Engineer: The target is an NAD(P)-binding protein from Mycenaceae: MSESSQTVLVVGASRGIGLALVEQLAATAGTRTLGTVRTASSELAGRLPNVTFLPLDISSEESVAAAAASVPELDILIVNAGMGSRDPVTTTSTEKLATYLDVNVLGPHRVLRAFLPALRKGKSKKIAFISSSSGSLEIQATPTSIGLAGCYGTSKTALNMLMVQASNELNRAGEGFAVISIHPGWVATDMGNAHGPGGMPPADSARQMLELIGKVDTSKSGAFYRFDGEKMPW

The starting nanobody, numbered sequentially rather than by an antibody scheme, is: QVQLVESGGGLVQAGGSLRLSCVVSGSTFSENTMGWYRQAPGKQRELVAAIDPQVDTLYVDSVKGRFTISKDNAKKTVYLQMNSLKPEDTADYFCNLEQYGGRVRDVWGQGTQVTVSS

A model of the two together, with the target as the first chain:
Amino acid sequence: MSESSQTVLVVGASRGIGLALVEQLAATAGTRTLGTVRTASSELAGRLPNVTFLPLDISSEESVAAAAASVPELDILIVNAGMGSRDPVTTTSTEKLATYLDVNVLGPHRVLRAFLPALRKGKSKKIAFISSSSGSLEIQATPTSIGLAGCYGTSKTALNMLMVQASNELNRAGEGFAVISIHPGWVATDMGNAHGPGGMPPADSARQMLELIGKVDTSKSGAFYRFDGEKMPW
Amino acid sequence: QVQLVESGGGLVQAGGSLRLSCVVSGSTFSENTMGWYRQAPGKQRELVAAIDPQVDTLYVDSVKGRFTISKDNAKKTVYLQMNSLKPEDTADYFCNLEQYGGRVRDVWGQGTQVTVSS
């Protein structure tokens, strides 16, 4: 089977990049599109009748498990964890850093563990974690780094390692997974516009990321990409 | 493949202003951190200002309040507005782009000369 029957789940689909992803997937023939939201929204469901919206609070193991129970088979998992702000590491409380890690690292980990059985029953076996250039140690360590990635960047670096380890474990088992992380670019969302307008439309980022995800296979697993397929520095 | 072409340098009297431009070809531009560096005769090249994709800026202390870095994504151009120029600002000014491809690489322009006379 090629594209005629695929189930795709976007975790974090209520706004921004995640919403753009489900909008485009729903317009794709042969795709069953699922998106998660923290709280059910009749407005989203009415606007996107071809998307199945599932309640999921990424910070709750019980919530994630309940959502996974309703998805017995899954081909592609896209994890769009979404907590970001300007929080420097030297002045932000440890409690707030812990919240970044809970949402941006443990959240994706809960999702990975809960949905892996469904992915194993699927055919495509693709996992994409939405990460950030803010989590690139090489970029952030340059002399021109403005150094404002802070706690957010810390969490995205950890997410990248989570992705690499998942790729290593699944590939050692010979299960045929493609596991990647993706920098979506500077996107015109609430997070991306915090310092001014001019970011890429969410639809453009989403389109390019879906093209990338469509092309990846096991040979490209365990790598960090930009939305357009360019390899990112670690 | 990526090329950077600076312009706008010249001779100016102390207290005057200049605007440097750097036109970029062969890149995504909006997704790269860009900067201006300068090199006076007999000295090492030093950072002057930088601007990232989120339009956050960084300035060295010696130019704060006098220089402004900005960019125009549609024109793929980064600017350095230099006001209240001093003789010690005399240098070759170089545009920089951080290119990616699995690692960070610096791409440089050929430079534009700024001379500030008293």

Analyst: All structures and effects on binding here are computed, not measured, and may be mistaken.

Engineer: What does G102L do in the binder's CDR3?

Analyst: It is predicted to be very harmful. Binder G102 makes a backbone-to-backbone hydrogen bond with target K231, while the mutant has no reliable placement. Leucine may crowd the site or disfavor a loop shape that glycine allows.

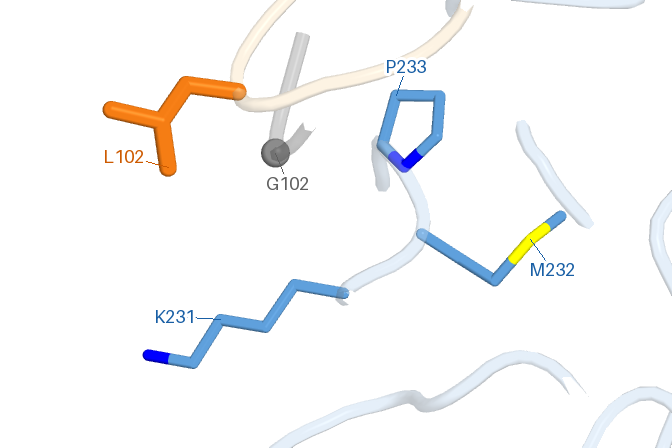
G102L is shown with target K231, M232 and P233, with the old residue gray, the new one orange and the target's residues blue. The close-ups each come from a single predicted structure, whose polar contacts are dashed; the discussion ignores those that don't recur across predictions.

Engineer: What about E98D, in the same loop?

Analyst: That is also predicted to be strongly harmful. Binder E98 hydrogen-bonds to target T142 and T144. Aspartate keeps the charge but is one carbon shorter, so it may not reach them, though the mutant's position is too uncertain to tell.

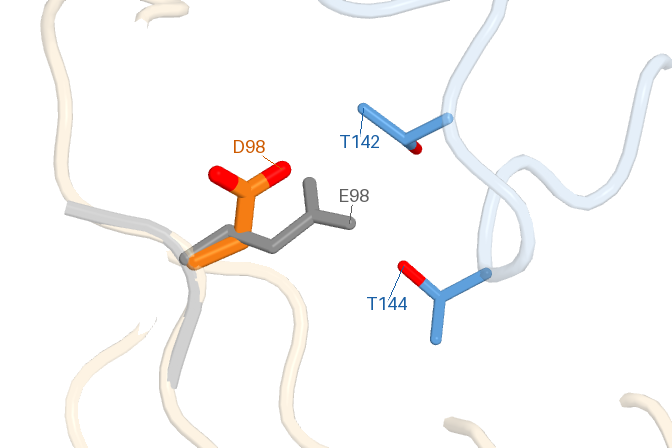
E98D is overlaid on the reference pose beside target T142 and T144.

Engineer: How does Y100S fare in CDR3?

Analyst: The prediction is that it is very harmful. Binder Y100 rests against target I139, M232 and P233, a hydrophobic patch that a small polar serine probably cannot cover. No dependable complex emerges.

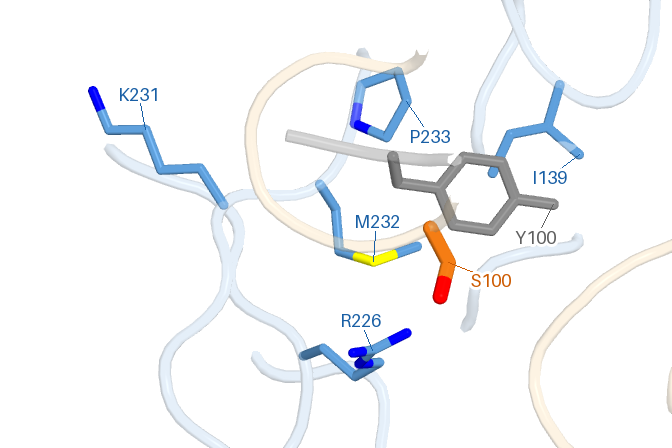
Y100S is laid onto the reference pose near target I139, M232 and P233.

Engineer: And D52V, in CDR2?

Analyst: It is expected to be severely harmful. Binder D52 lies against target I146, which might seem a good partner for valine, yet the mutant cannot be placed with confidence. That contact does not explain the loss.

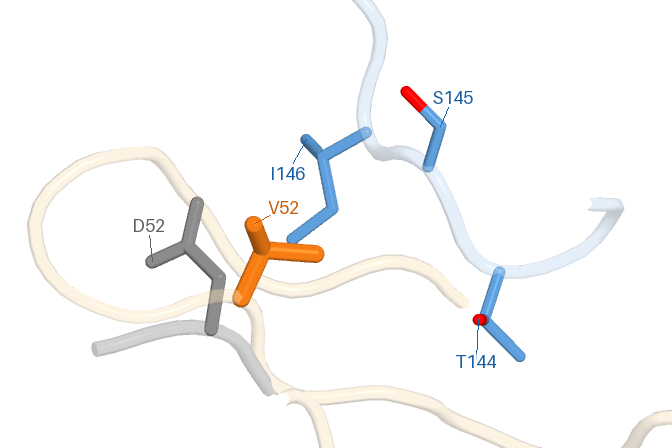
D52V is superimposed on the reference pose by target T144, S145 and I146.

Engineer: What happens with Q54N, further along CDR2?

Analyst: It is predicted to be harmless, with no real gain, so the starting design remains the reference. Both amides lie against target W186, suggesting that this contact tolerates a shorter side chain.

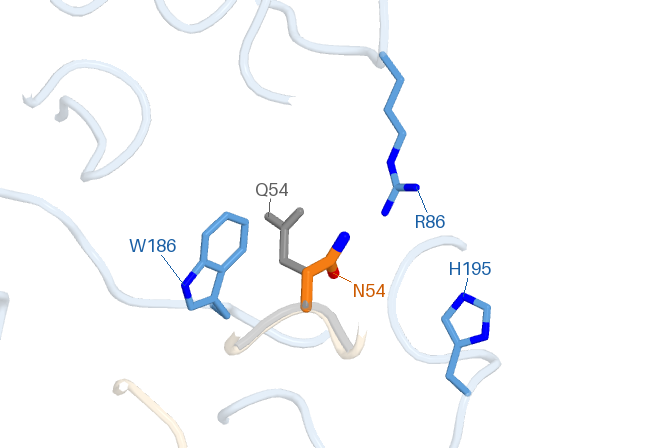
Q54N appears with target R86, W186 and H195.

Engineer: Back in CDR3, what about Y100L?

Analyst: Leucine is predicted to be very harmful too. Tyrosine's fit against target I139, M232 and P233 gives way to an uncertain arrangement. Hydrophobic character alone seems insufficient, and the ring's reach or flat shape may matter.

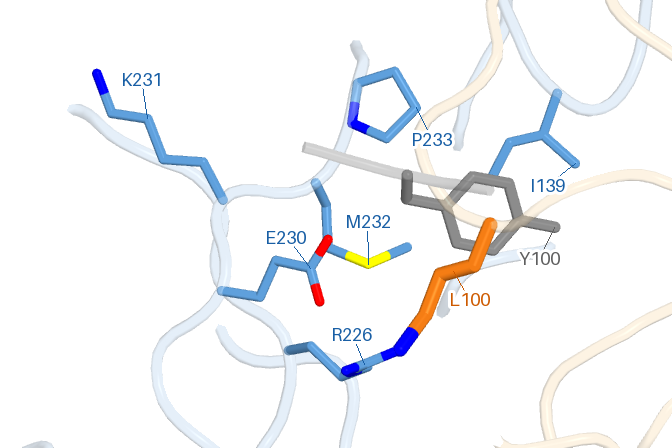
Y100L is shown among target residues including I139, M232 and P233.

Engineer: How does Q54D compare with the reference?

Analyst: This mutation is predicted to be harmful. Binder Q54 touches target W186, but the aspartate mutant has no trustworthy pose. Since the similarly sized asparagine is tolerated, a charge on so short a side chain may be the problem.

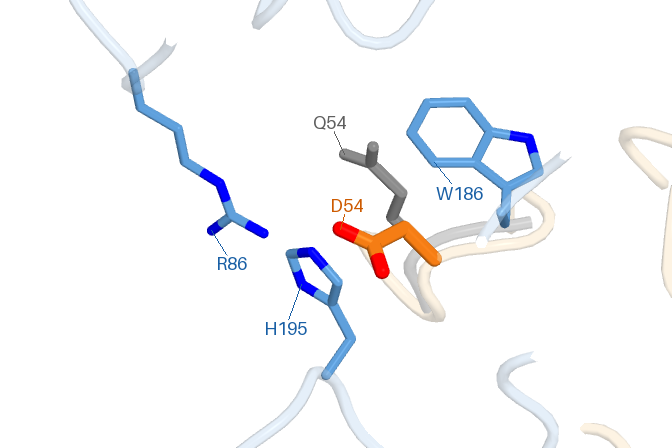
Target R86, W186 and H195 are drawn around Q54D.

Engineer: What does A50R do in CDR2?

Analyst: It comes out as highly harmful in the prediction. Binder A50 sits against target T144, as do framework residues Y37 and L47 of the binder. A long, charged arginine probably cannot fit there, and the mutant's placement is unresolved.

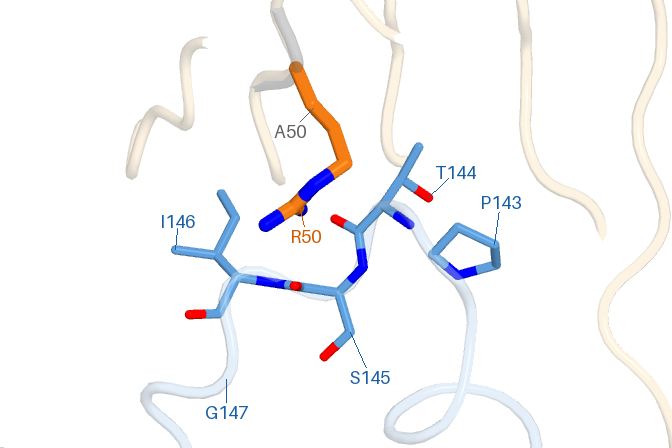
A50R is overlaid on the reference pose alongside target P143 through G147.

Engineer: And P53F, in that same loop?

Analyst: It is predicted to be harmless but no better, so it is not kept. Binder P53 only grazes target W186, whereas phenylalanine rests on both H183 and W186 of the target. Extra contact does not necessarily improve a design.

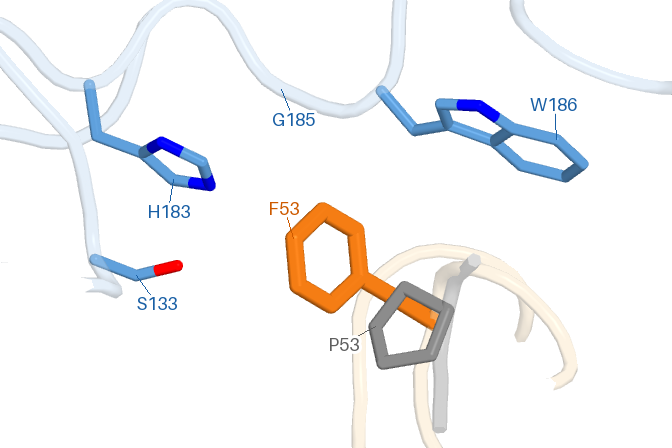
P53F appears beside target S133, H183, G185 and W186.

Engineer: What is the outcome for Y100D?

Analyst: A strongly harmful effect is predicted, with no credible bound arrangement. Aspartate removes the ring that covers target I139, M232 and P233, and would bring a charge to a nonpolar surface that is unlikely to compensate for it.

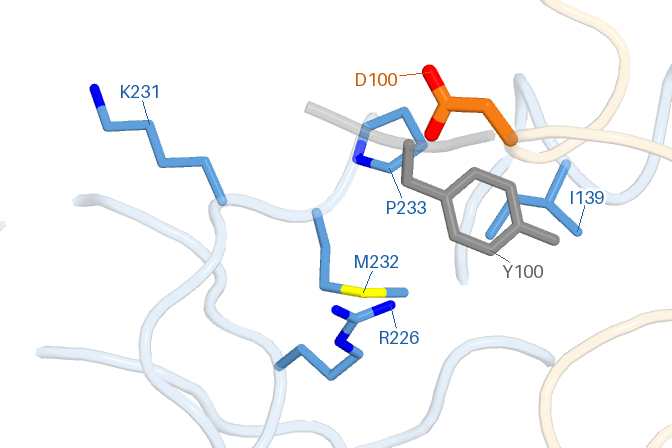
Y100D is drawn near target I139, M232 and P233.

Engineer: What about G101S, next door in CDR3?

Analyst: This is predicted to be helpful, and the mutant becomes the reference. Binder G101 only brushes target E230 and K231, while serine hydrogen-bonds to E230. A small polar group suits that acidic neighbor and may account for the gain.

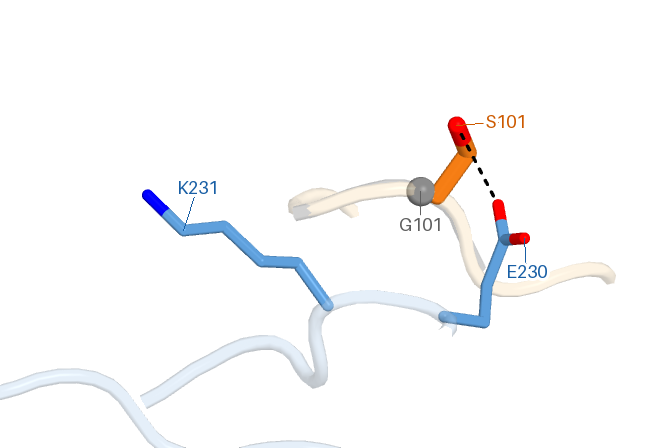
G101S is shown with target E230 and K231.

Engineer: How does A50G do on that background?

Analyst: It is expected to be harmless, leaving things about level, and alanine stays. Without the methyl group, contact with target T144 nearly vanishes. Taken with A50R, this suggests that smallness matters more here than the contact itself.

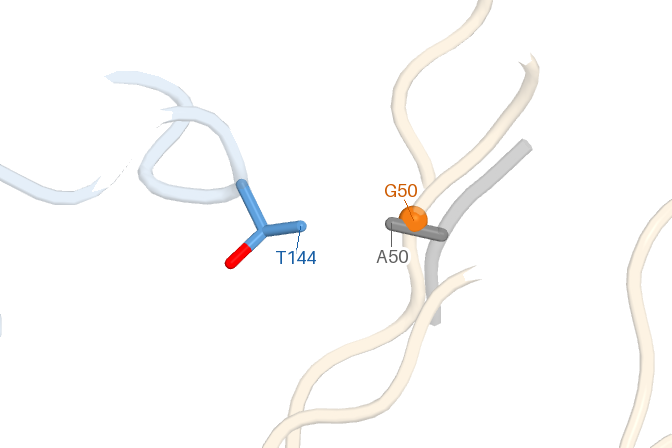
A50G is pictured next to target T144.

Engineer: What does V55F do in CDR2?

Analyst: Phenylalanine is predicted to be helpful and joins S101 in the reference. Binder V55 lies against target W186, whereas F55 merely skims target P197. These contacts do not account for the improvement.

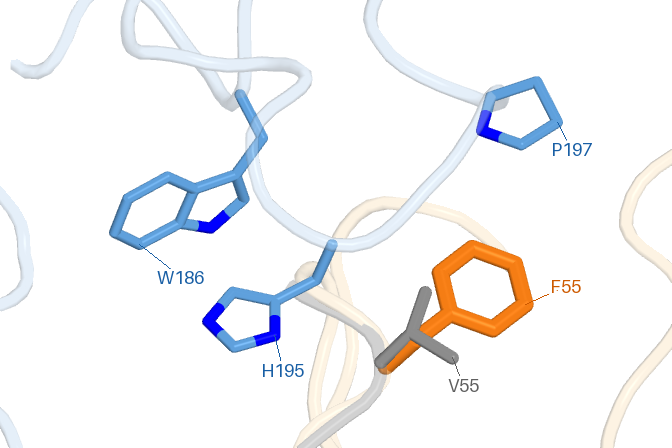
V55F appears with target W186, H195 and P197.

Engineer: And Q54E, beside it?

Analyst: The change is predicted to be harmless, without a clear benefit, so glutamine is retained. Glutamate preserves the contact with target W186 and adds a salt bridge to target R86. Its length may accommodate the charge better than aspartate's, although the two mutants have different backgrounds.

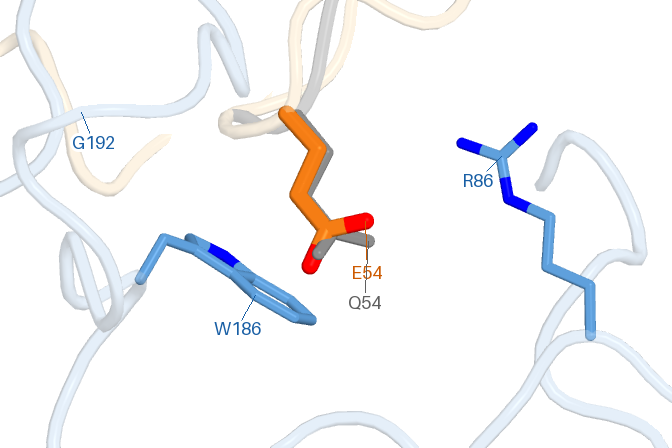
Q54E is drawn with target R86, W186 and G192.

Engineer: How does Y100I fare?

Analyst: It is predicted to be very harmful. In the current reference, binder Y100 contacts target I139 and P233, while the isoleucine mutant cannot be positioned reliably. As with leucine, a branched aliphatic group seems a poor substitute for the aromatic ring.

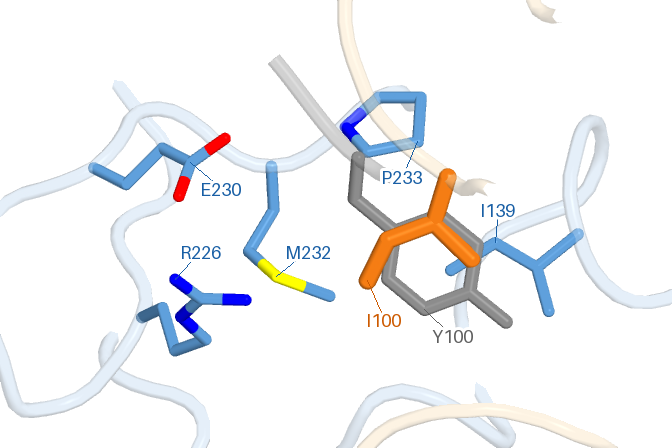
Y100I is shown near target I139, M232 and P233.

Engineer: What happens with L58R, in CDR2?

Analyst: Arginine is predicted to be helpful and is carried into the reference. Binder L58 touches target T144, whereas R58 hydrogen-bonds to the backbone of target P143 and S145 and lies along I146. Its long chain and hydrogen-bond donors plausibly suit this loop's backbone oxygens. Elsewhere, binder Y37 regains contact with target T144 and binder Q54 picks up target H195, while binder D56 loses target I146.

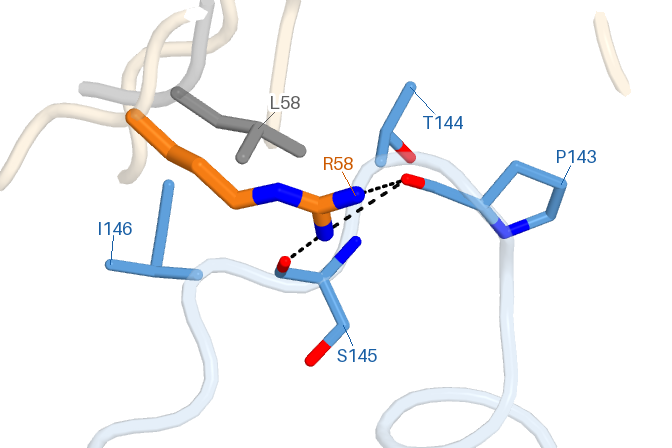
L58R appears alongside target P143, T144, S145 and I146.

Engineer: What about S101F in CDR3?

Analyst: That is predicted to be harmful, so serine stays. In this reference, binder S101 only lightly touches target E230 and K231, so its earlier hydrogen bond is not a constant feature. Phenylalanine presses against E230, and a bulky nonpolar ring may be a poor neighbor for that charge.

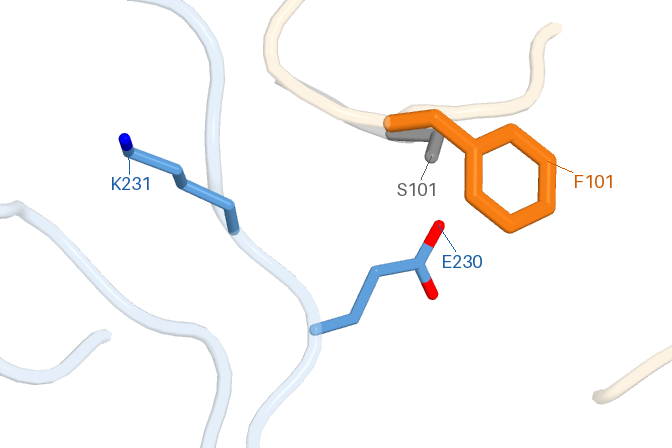
S101F is pictured with target E230 and K231.

Engineer: Which design is best overall?

Analyst: The one carrying G101S, V55F and L58R. It is predicted to be far better than the start, and its interface is modelled with confidence. Its sequence is: QVQLVESGGGLVQAGGSLRLSCVVSGSTFSENTMGWYRQAPGKQRELVAAIDPQFDTRYVDSVKGRFTISKDNAKKTVYLQMNSLKPEDTADYFCNLEQYSGRVRDVWGQGTQVTVSS

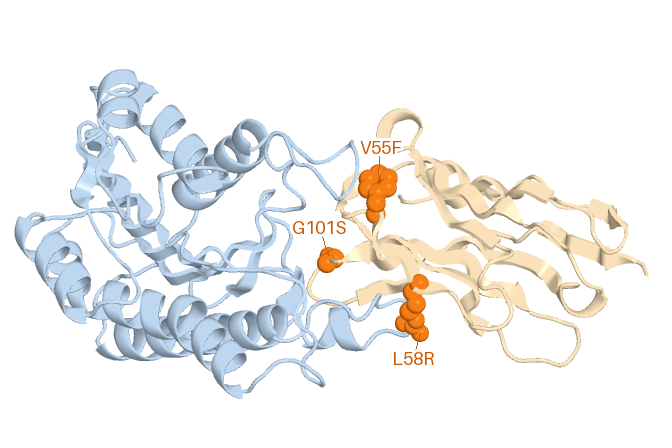
The whole final complex shows the target in pale blue and the binder in pale orange, with side chains that differ from the start as orange spheres.

Engineer: So what does this target want from a binder?

Analyst: In the binder's CDR3, the predictions favor tyrosine at 100 over the target's I139, M232 and P233, and glutamate at 98 to reach target T142 and T144. They favor glycine at 102, bonded to the backbone of target K231, and a small polar serine at 101 near target E230.

In CDR2, they favor a small residue at 50, aspartate at 52 and arginine at 58, all facing the target loop from P143 to I146. Phenylalanine is preferred to valine at 55 for unclear reasons, and position 54 accepts glutamine, asparagine or glutamate against target W186. Binder E31 and V104 also hold contacts, as does the salt bridge from binder D56 to target R86, but no mutant tests them.

The predictions argue against small, acidic or aliphatic replacements for binder Y100, aspartate at 54 or 98, valine at 52, and bulky side chains at 50, 101 or 102.